Student: The target is the rhodanese-related sulfurtransferase from Owenweeksia hongkongensis: MFRLTKNKITLKIYNMKKLVYLMFPMLVFMASCGAQSTGDKDVTVAEAREMIKDDKVVIIDVRTPEEYEKGHLEGATLINFFGDDFDQKIAELPKDQEYLVYCHSGNRSGKAVKKMEEAGFTNTHNMTGGWSSWSAEVESKK

The starting nanobody is: QVQLVESGGGLVQAGGSLRLSCAASGSTGYFYKMGWYRQAPGKQRELVAAITLNGDITYADSVKGRFTLSRDNAKNTVYLQMNSLKPEDTAVYYCNVNRRKDYWGQGTQVTVSS

Here is the predicted structure of the unmutated complex.
Amino acid sequence: MFRLTKNKITLKIYNMKKLVYLMFPMLVFMASCGAQSTGDKDVTVAEAREMIKDDKVVIIDVRTPEEYEKGHLEGATLINFFGDDFDQKIAELPKDQEYLVYCHSGNRSGKAVKKMEEAGFTNTHNMTGGWSSWSAEVESKK
Amino acid sequence: QVQLVESGGGLVQAGGSLRLSCAASGSTGYFYKMGWYRQAPGKQRELVAAITLNGDITYADSVKGRFTLSRDNAKNTVYLQMNSLKPEDTAVYYCNVNRRKDYWGQGTQVTVSS
């Protein structure tokens, strides 16, 4: 295996920019290894609060309109993940802008960030814990 | 500091046209939403048209088919082409841009005489 993969790896190295074929193996190897190059880190609610202070980040709420109306991050813009036009709306966004993406719990927004990365976005962050964690922290400090 | 420079207002005869322009400066990155609001004497400020970063446009019903909104992301500029102007379009027109915070222009007067 080593000898065969060595020849293939030499060609793959020219095509793979990143660090390395290794971070990852096998059938999943190229997908999973190169993988979690969502490129951008997931952020906690605490980290997200710091990120948005200087107003340089576009905040995207990928929840439903009904969820948005009940409460959302200040300044967040709604792009419904389940909307028929979600992929089109994302594809038309500037890919070099920094985004903070969230949903209720982080699941939809994790999928949204993955789609954005596949479309060439380079600076996107999923807020883990989502609105659920964000709103719970505000309520507990009341 | 974000600064908005509005231009293109003025006096025009009914049926005429004007083109409003608003250039945003003093910020890095793109604004998610850019658009125009208007306020006539004794009335509340109302949305005229807004365009998102991905190109979705909303128009007030009273201006649909007569006004056209566009944006130039490279210049951080939004344009409002106003055709078939009516005396009811007379108002101060305010540029609005938004990311997390809203930013407002100082307003430009549009007056449509009959």
């Amino acid at each position: 295996m080593f000898r065969l993969t060595k020849n293939k790896i030499t060609l793959k190295i020219y095509n793979m920019k990143k660090l390395v074929y290794l971070m990852f193996p096998m059938l999943v190897f190229m997908a999973s290894c190169g993988a979690q190059s969502t490129g951008d880190k997931d952020v906690t609610v605490a980290e997200a609060r710091e990120m948005i202070k200087d107003d340089k980040v576009v905040i995207i709420d990928v929840r439903t309109p009904e969820e948005y109306e009940k409460g959302h991050l200040e300044g967040a813009t709604l792009i419904n993940f389940f909307g028929d036009d979600f992929d089109q709306k994302i594809a038309e966004l500037p890919k070099d802008q920094e985004y903070l993406v969230y949903c209720h719990s982080g699941n939809r927004s994790g999928k949204a960030v993955k789609k954005m990365e596949e479309a060439g976005f380079t600076n996107t962050h999923n807020m883990t814990g989502g609105w659920s964690s964000w709103s719970a922290e505000v309520e507990s400090k009341k | 500091q974000v600064q908005l420079v509005e231009s293109g207002g003025g006096l025009v005869q009914a049926g005429g046209s004007l083109r409003l322009s608003c250039a945003a400066s003093g910020s890095t990155g793109y604004f998610y939403k850019m658009g125009w609001y208007r306020q006539a004497p004794g009335k509340q400020r109302e949305l005229v048209a807004a365009i998102t970063l991905n190109g979705d446009i909303t128009y007030a019903d009273s201006v649909k088919g007569r006004f056209t909104l566009s944006r130039d992301n490279a210049k951080n500029t939004v344009y409002l082409q106003m055709n078939s102007l009516k005396p009811e379009d007379t108002a101060v027109y305010y540029c609005n841009v938004n990311r997390r915070k809203d930013y407002w222009g100082q307003g430009t007067q549009v007056t449509v005489s009959s």

Tutor: Every structure and outcome here is computed, with nothing measured in a lab.

Student: What's the binding verdict on the binder edit N54L?

Tutor: N54, in CDR2, has no reliable contacts, since the starting design cannot be placed confidently. The verdict is favorable: stronger predicted binding. Leucine rests against target I79, K89 and L93, a largely greasy patch that probably suits it better than a polar amide. This candidate becomes the baseline.

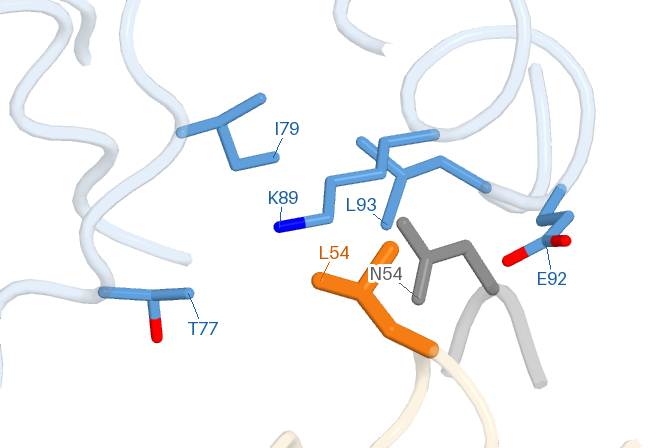
N54L near target T77, I79, K89, E92 and L93, with the old side chain gray, the new orange and target residues blue. Each close-up shows one of several predicted models, with close polar atoms joined by dashes; some don't hold up in repeat predictions, and the text doesn't count them.

Student: Say whether L53G with R99G raises binding.

Tutor: L53 touches target L93 and P94, while R99 in CDR3 lies along target D55 to V58, hydrogen-bonding to D55's backbone. The pair lowers predicted binding sharply. No convincing arrangement remains, perhaps because glycines remove side-chain contacts and loosen both loops.

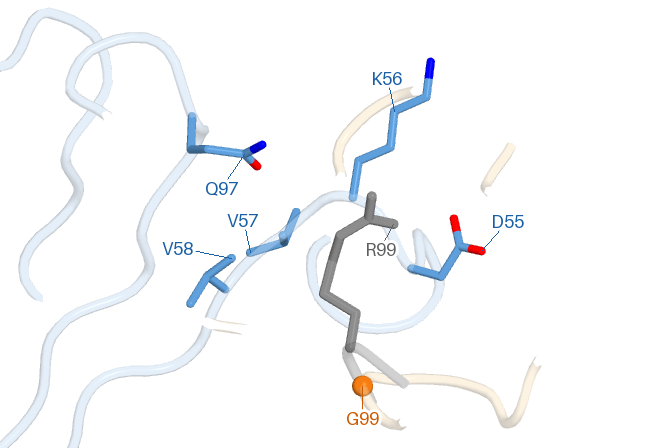
R99G beside target D55 to V58.

Student: Is F31L with D56E bad news for binding?

Tutor: Neither F31 in CDR1 nor D56 in CDR2 touches the target steadily. It's very good news in the prediction, and both edits enter the baseline. The binder shifts, L31 nestles against target V58, P94 and Q97, and binder Y32 and R99 gain hydrogen bonds to the target backbone. E56 makes no steady contact, so leucine's fit is a plausible but unisolated cause.

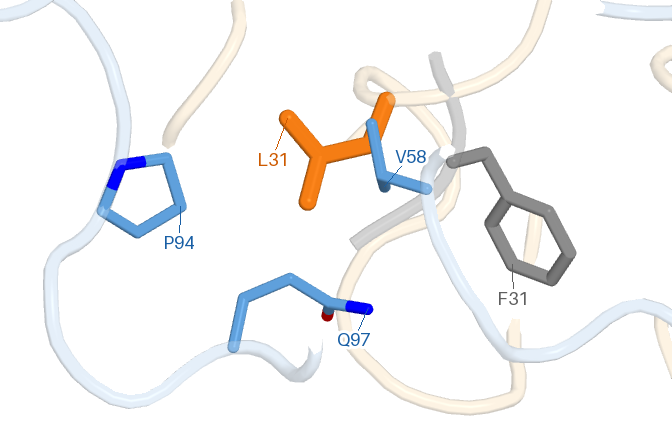
F31L beside target V58, P94 and Q97.

Student: Does T52N make this a weaker binder?

Tutor: T52 in CDR2 has no stable partner on the target. Yes, a much weaker binder is predicted. Asparagine finds no partner either, but CDR3 loses contacts with target D55, E74 and G75, suggesting an indirect effect.

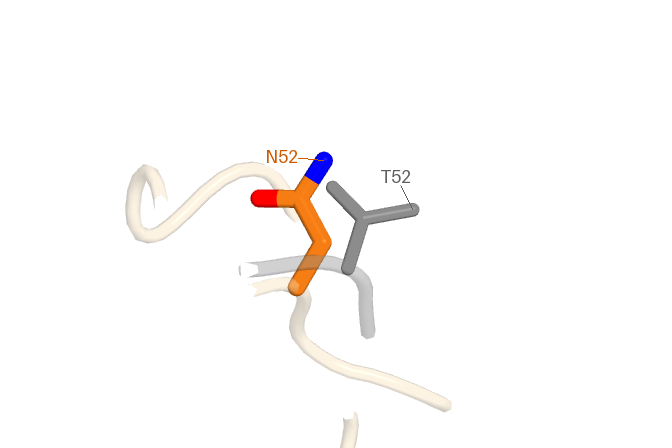
T52N, with no target residue near enough to draw.

Student: True or false: T52N with L53I would outperform the baseline.

Tutor: T52 lacks steady contacts, and L53 leans on target L93. False, it is expected to underperform badly. I53 reaches target V58, T77 and L93, but binder L31 loses packing and Y32 its hydrogen bond. CDR2's gain may come at CDR1's expense.

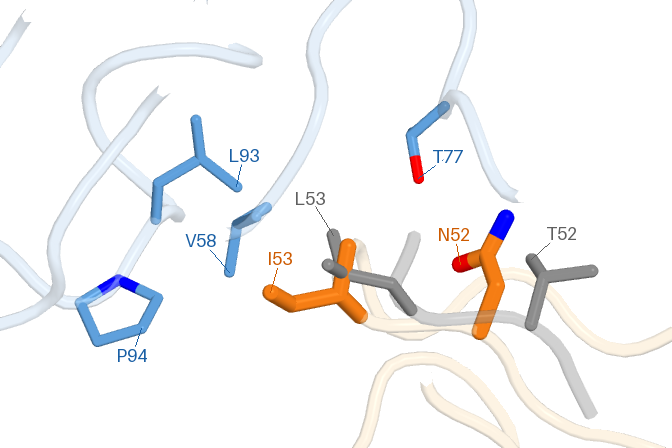
L53I and T52N near target V58, T77, L93 and P94.

Student: Any binding penalty from T28D?

Tutor: T28 in CDR1 only grazes target Q97. Yes, a large predicted penalty. The binder no longer settles in a clear position, which so slight a contact doesn't explain.

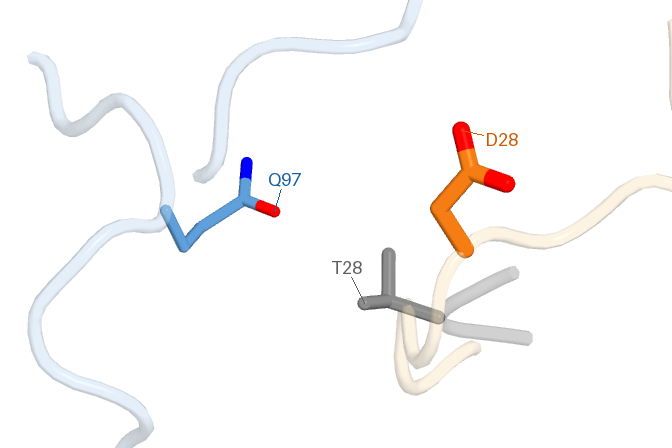
T28D laid onto the baseline's pose, near target Q97.

Student: What's the verdict on R100Y with Y103H?

Tutor: In CDR3, R100 lies against target I52, I59 and E74, hydrogen-bonding to E74's backbone and, through its own backbone, to target D55. Y103 also bonds to D55. Unfavorable: far weaker predicted binding. The placement becomes uncertain, possibly because that bonding network is disrupted.

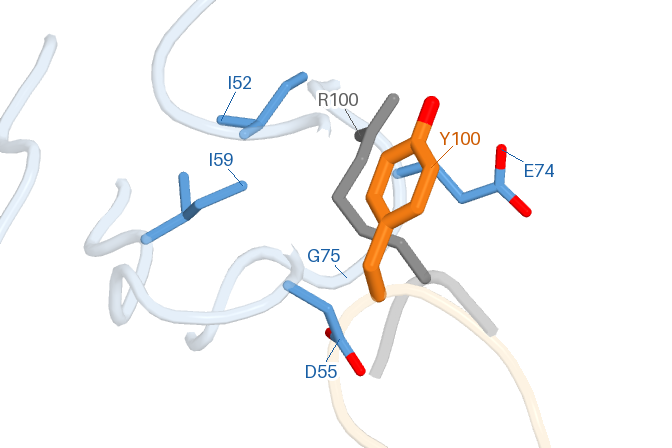
R100Y among target I52, D55, I59 and E74.

Student: Do G29S, T52N and L53I together raise binding?

Tutor: G29 and T52 have no steady contacts, and L53 touches target L93. They do raise predicted binding, and all three join the baseline. I53 meets target T77, and binder E56 gains a salt bridge to target K89. The other two edits lost without G29S, so serine makes the difference in this combination. Like N52, it has no steady contact, so it may act through loop shape.

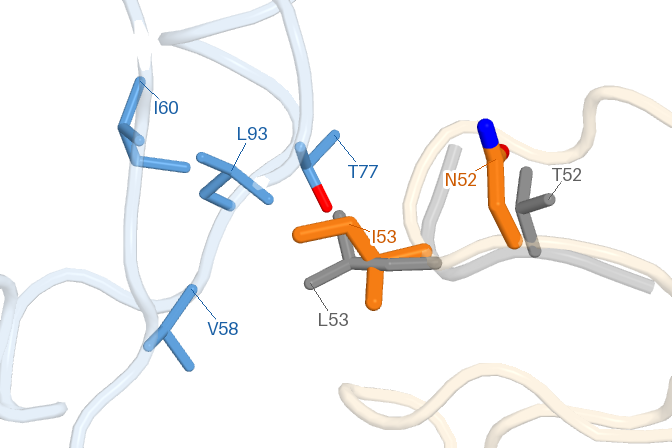
L53I and T52N near target V58, I60, T77 and L93.

Student: Is R100L with K101P bad news?

Tutor: R100 holds target I52, D55, I59 and E74, and K101's backbone bonds to D55. Yes, very bad news for predicted binding. The binder shifts, with L100 touching target I52, E74 and W134, and P101 nothing steadily. Leucine cannot replace arginine's side-chain hydrogen bond and proline lacks a backbone NH, so either could be responsible.

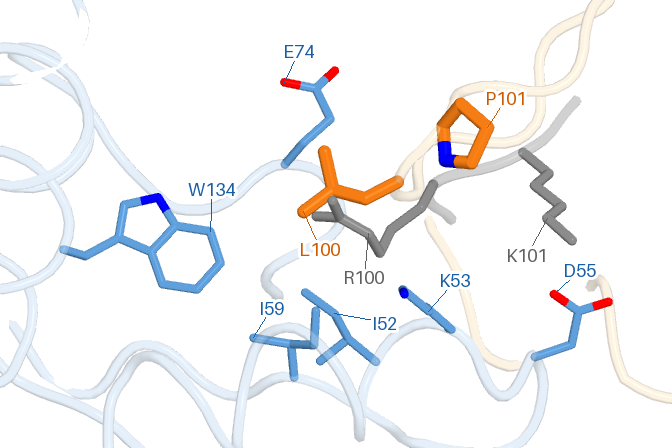
R100L and K101P near target I52, D55, E74 and W134.

Student: Does L54Y with R100K weaken the binder?

Tutor: L54 sits against target T77, I79 and K89, while R100 bonds to target D55 and E74. Yes, it is modelled as far weaker. No dependable complex emerges. Tyrosine may be too bulky, or lysine may be a poor substitute for arginine's broad hydrogen-bonding tip.

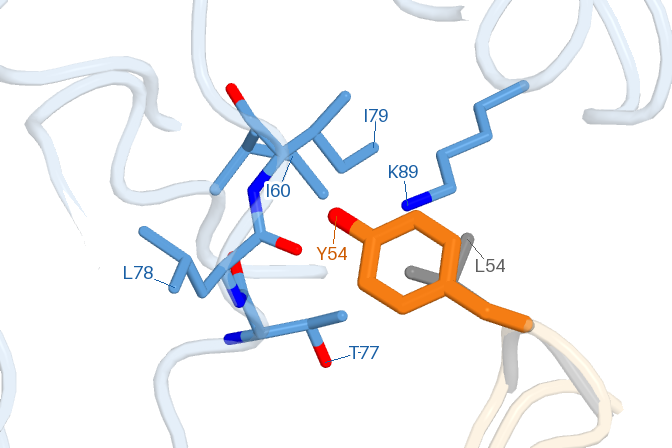
L54Y laid onto the baseline's pose, near target T77, I79 and K89.

Student: True or false: L54I with R99F would beat the baseline.

Tutor: L54 covers target T77, I79 and K89, and R99 bonds to the backbone of target D55 and V57. False, it is predicted to fall far short. In a shifted pose, I54 touches target I79, K89 and L93, and F99 touches target D55 and K56. Phenylalanine cannot make arginine's bonds, and binder R100 and K101 lose theirs too, probably loosening CDR3.

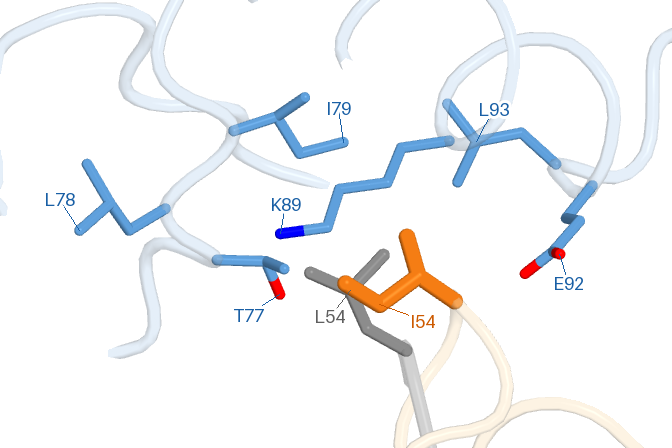
L54I near target T77, I79, K89 and L93.

Student: Any penalty from L31A?

Tutor: L31 fits against target V58, P94 and Q97. Yes, a heavy computed penalty. Alanine merely brushes V58 and Q97, and binder R99 loses packing as well. A methyl group seems too small to fill this spot.

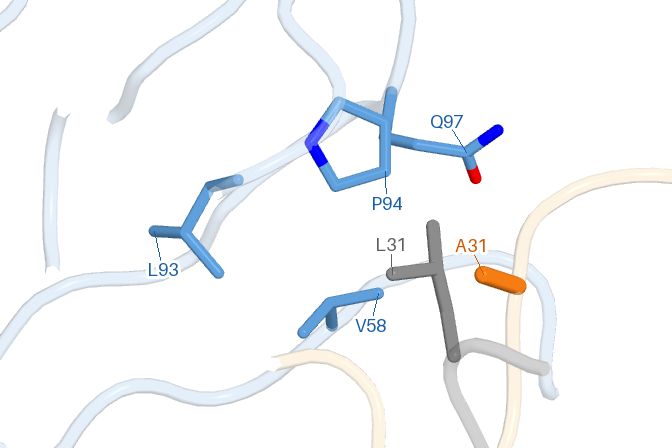
L31A beside target V58, P94 and Q97.

Student: What's the verdict on L31M with I53S?

Tutor: L31 occupies that same spot, and I53 touches target T77. Unfavorable: much weaker predicted binding. The candidate has no trustworthy placement. Flexible methionine may fit less snugly, or small, polar serine may sacrifice packing.

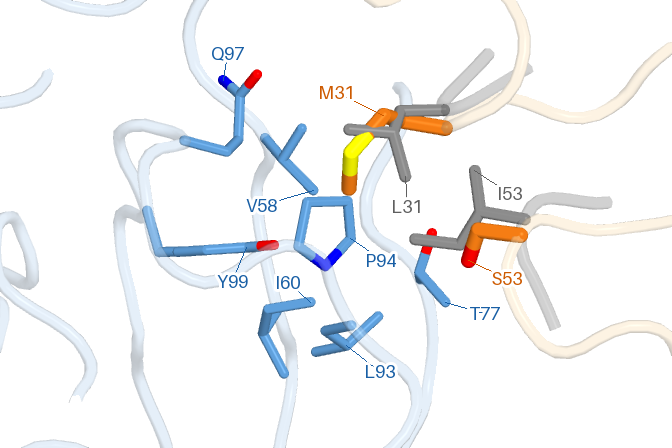
L31M and I53S near target V58, T77, P94 and Q97.

Student: Say whether T28D raises binding on the present baseline.

Tutor: T28 still just skims target Q97. It doesn't; predicted binding drops steeply again. D28 also skims Q97, while binder R99 loses packing with target V57 and G75. The added charge may disturb CDR1, but the local contacts offer no explanation.

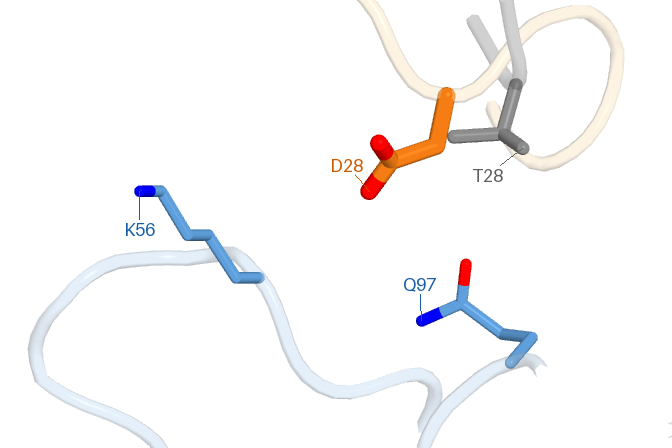
T28D near target K56 and Q97.

Student: Is T28P with R99G bad news?

Tutor: T28 grazes target Q97, while R99 adds packing against target V57, V58 and G75 to its hydrogen bonds. Yes, the prediction is far worse. P28 has no steady contact, G99 hardly reaches target E74, and the binder shifts, dislodging its L31. Losing arginine's grip is a likely cause, though proline may contribute.

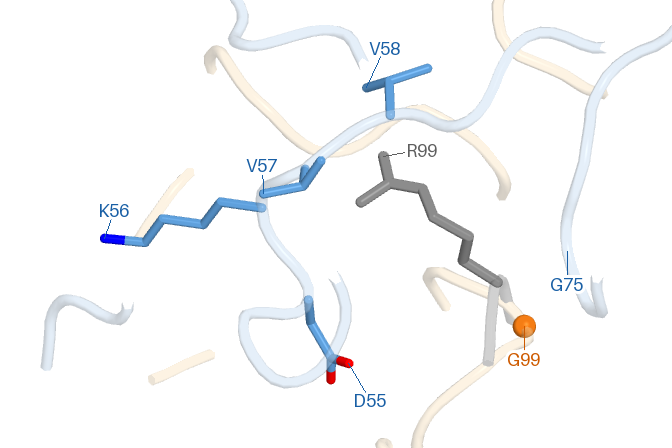
R99G near target D55, V57, V58 and G75.

Student: Do Y30H, Y32V and R100F make a weaker binder?

Tutor: Y30 brushes target P94, Y32 bonds to target D55's backbone, and R100 spans target I52, D55, I59 and E74. Yes, far weaker by prediction. H30 still brushes P94, V32 loses steady contact, and F100 keeps only I52. Lost hydrogen bonds probably hurt, as may binder D102 approaching the similarly charged target E74.

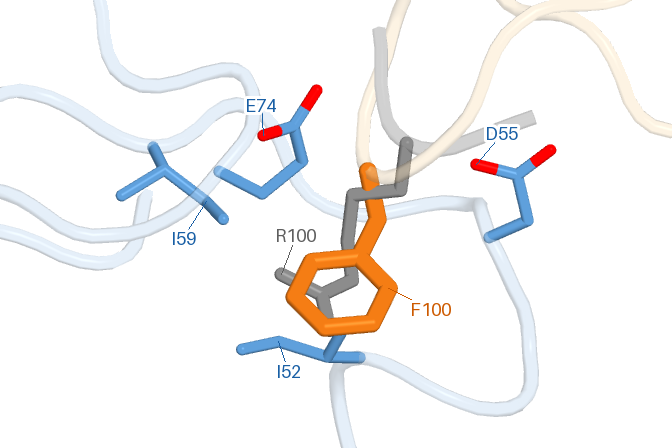
R100F among target I52, D55, I59 and E74.

Student: True or false: I53V with R100K would outperform the baseline.

Tutor: I53 rests on target T77, and R100 bonds to target D55 and E74. False, it is expected to do much worse. No clear binding position survives. Both edits are conservative, so preserving greasiness and charge apparently isn't enough.

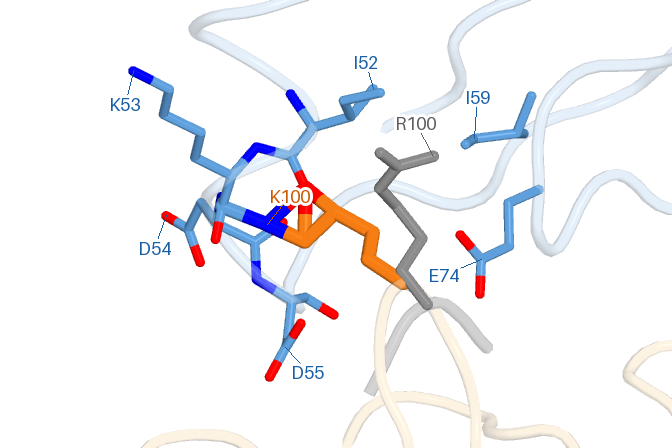
R100K near target I52, D55, I59 and E74.

Student: Any penalty from L31F with I53L?

Tutor: L31 contacts target V58, P94 and Q97, and I53 contacts target T77. Yes, a severe predicted penalty. Restoring these starting residues leaves the complex ill-defined. An earlier baseline accommodates both, so their effect probably depends on the surrounding edits.

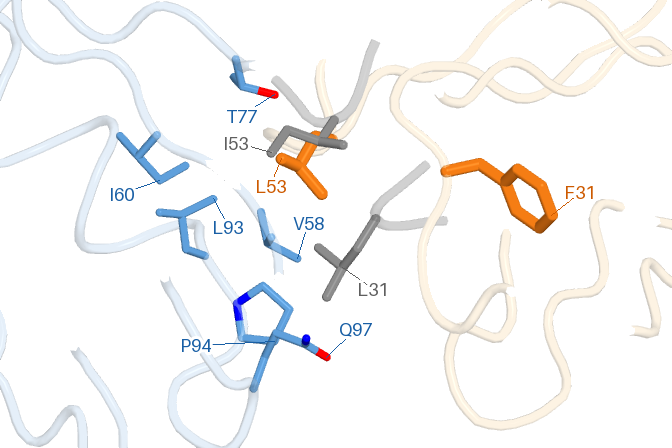
I53L and L31F near target V58, T77, P94 and Q97.

Student: Which design comes out best?

Tutor: The one carrying G29S, F31L, T52N, L53I, N54L and D56E, with a confidently modelled interface and far stronger predicted binding than the start: QVQLVESGGGLVQAGGSLRLSCAASGSTSYLYKMGWYRQAPGKQRELVAAINILGEITYADSVKGRFTLSRDNAKNTVYLQMNSLKPEDTAVYYCNVNRRKDYWGQGTQVTVSS

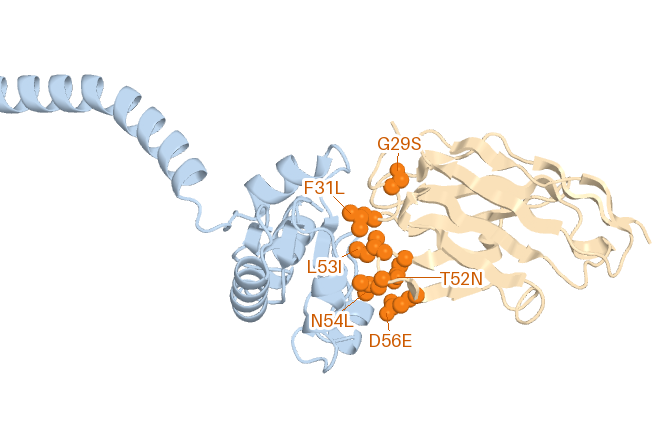
The final complex, with the target pale blue, the binder pale orange and side chains that differ from the start as orange spheres.

Student: What does this target want from a binder?

Tutor: The predictions favor medium-sized aliphatic side chains in CDR1 and CDR2: L31 against target V58, P94 and Q97, and L54 against target T77, I79 and K89. Single edits support both, with alanine at 31 and asparagine at 54 faring worse. Binder I53 adds packing and E56 pairs with target K89, but N52 and I53 are favored only alongside S29.

They also favor hydrogen bonding around target D55, from binder Y32, R99, Y103 and the backbones of R100 and K101. Both arginines combine packing with bonds to the target backbone. Every candidate replacing either fares much worse, although each carries other edits too. The predictions argue for keeping both, and for avoiding aspartate at binder position 28, however peripheral it looks.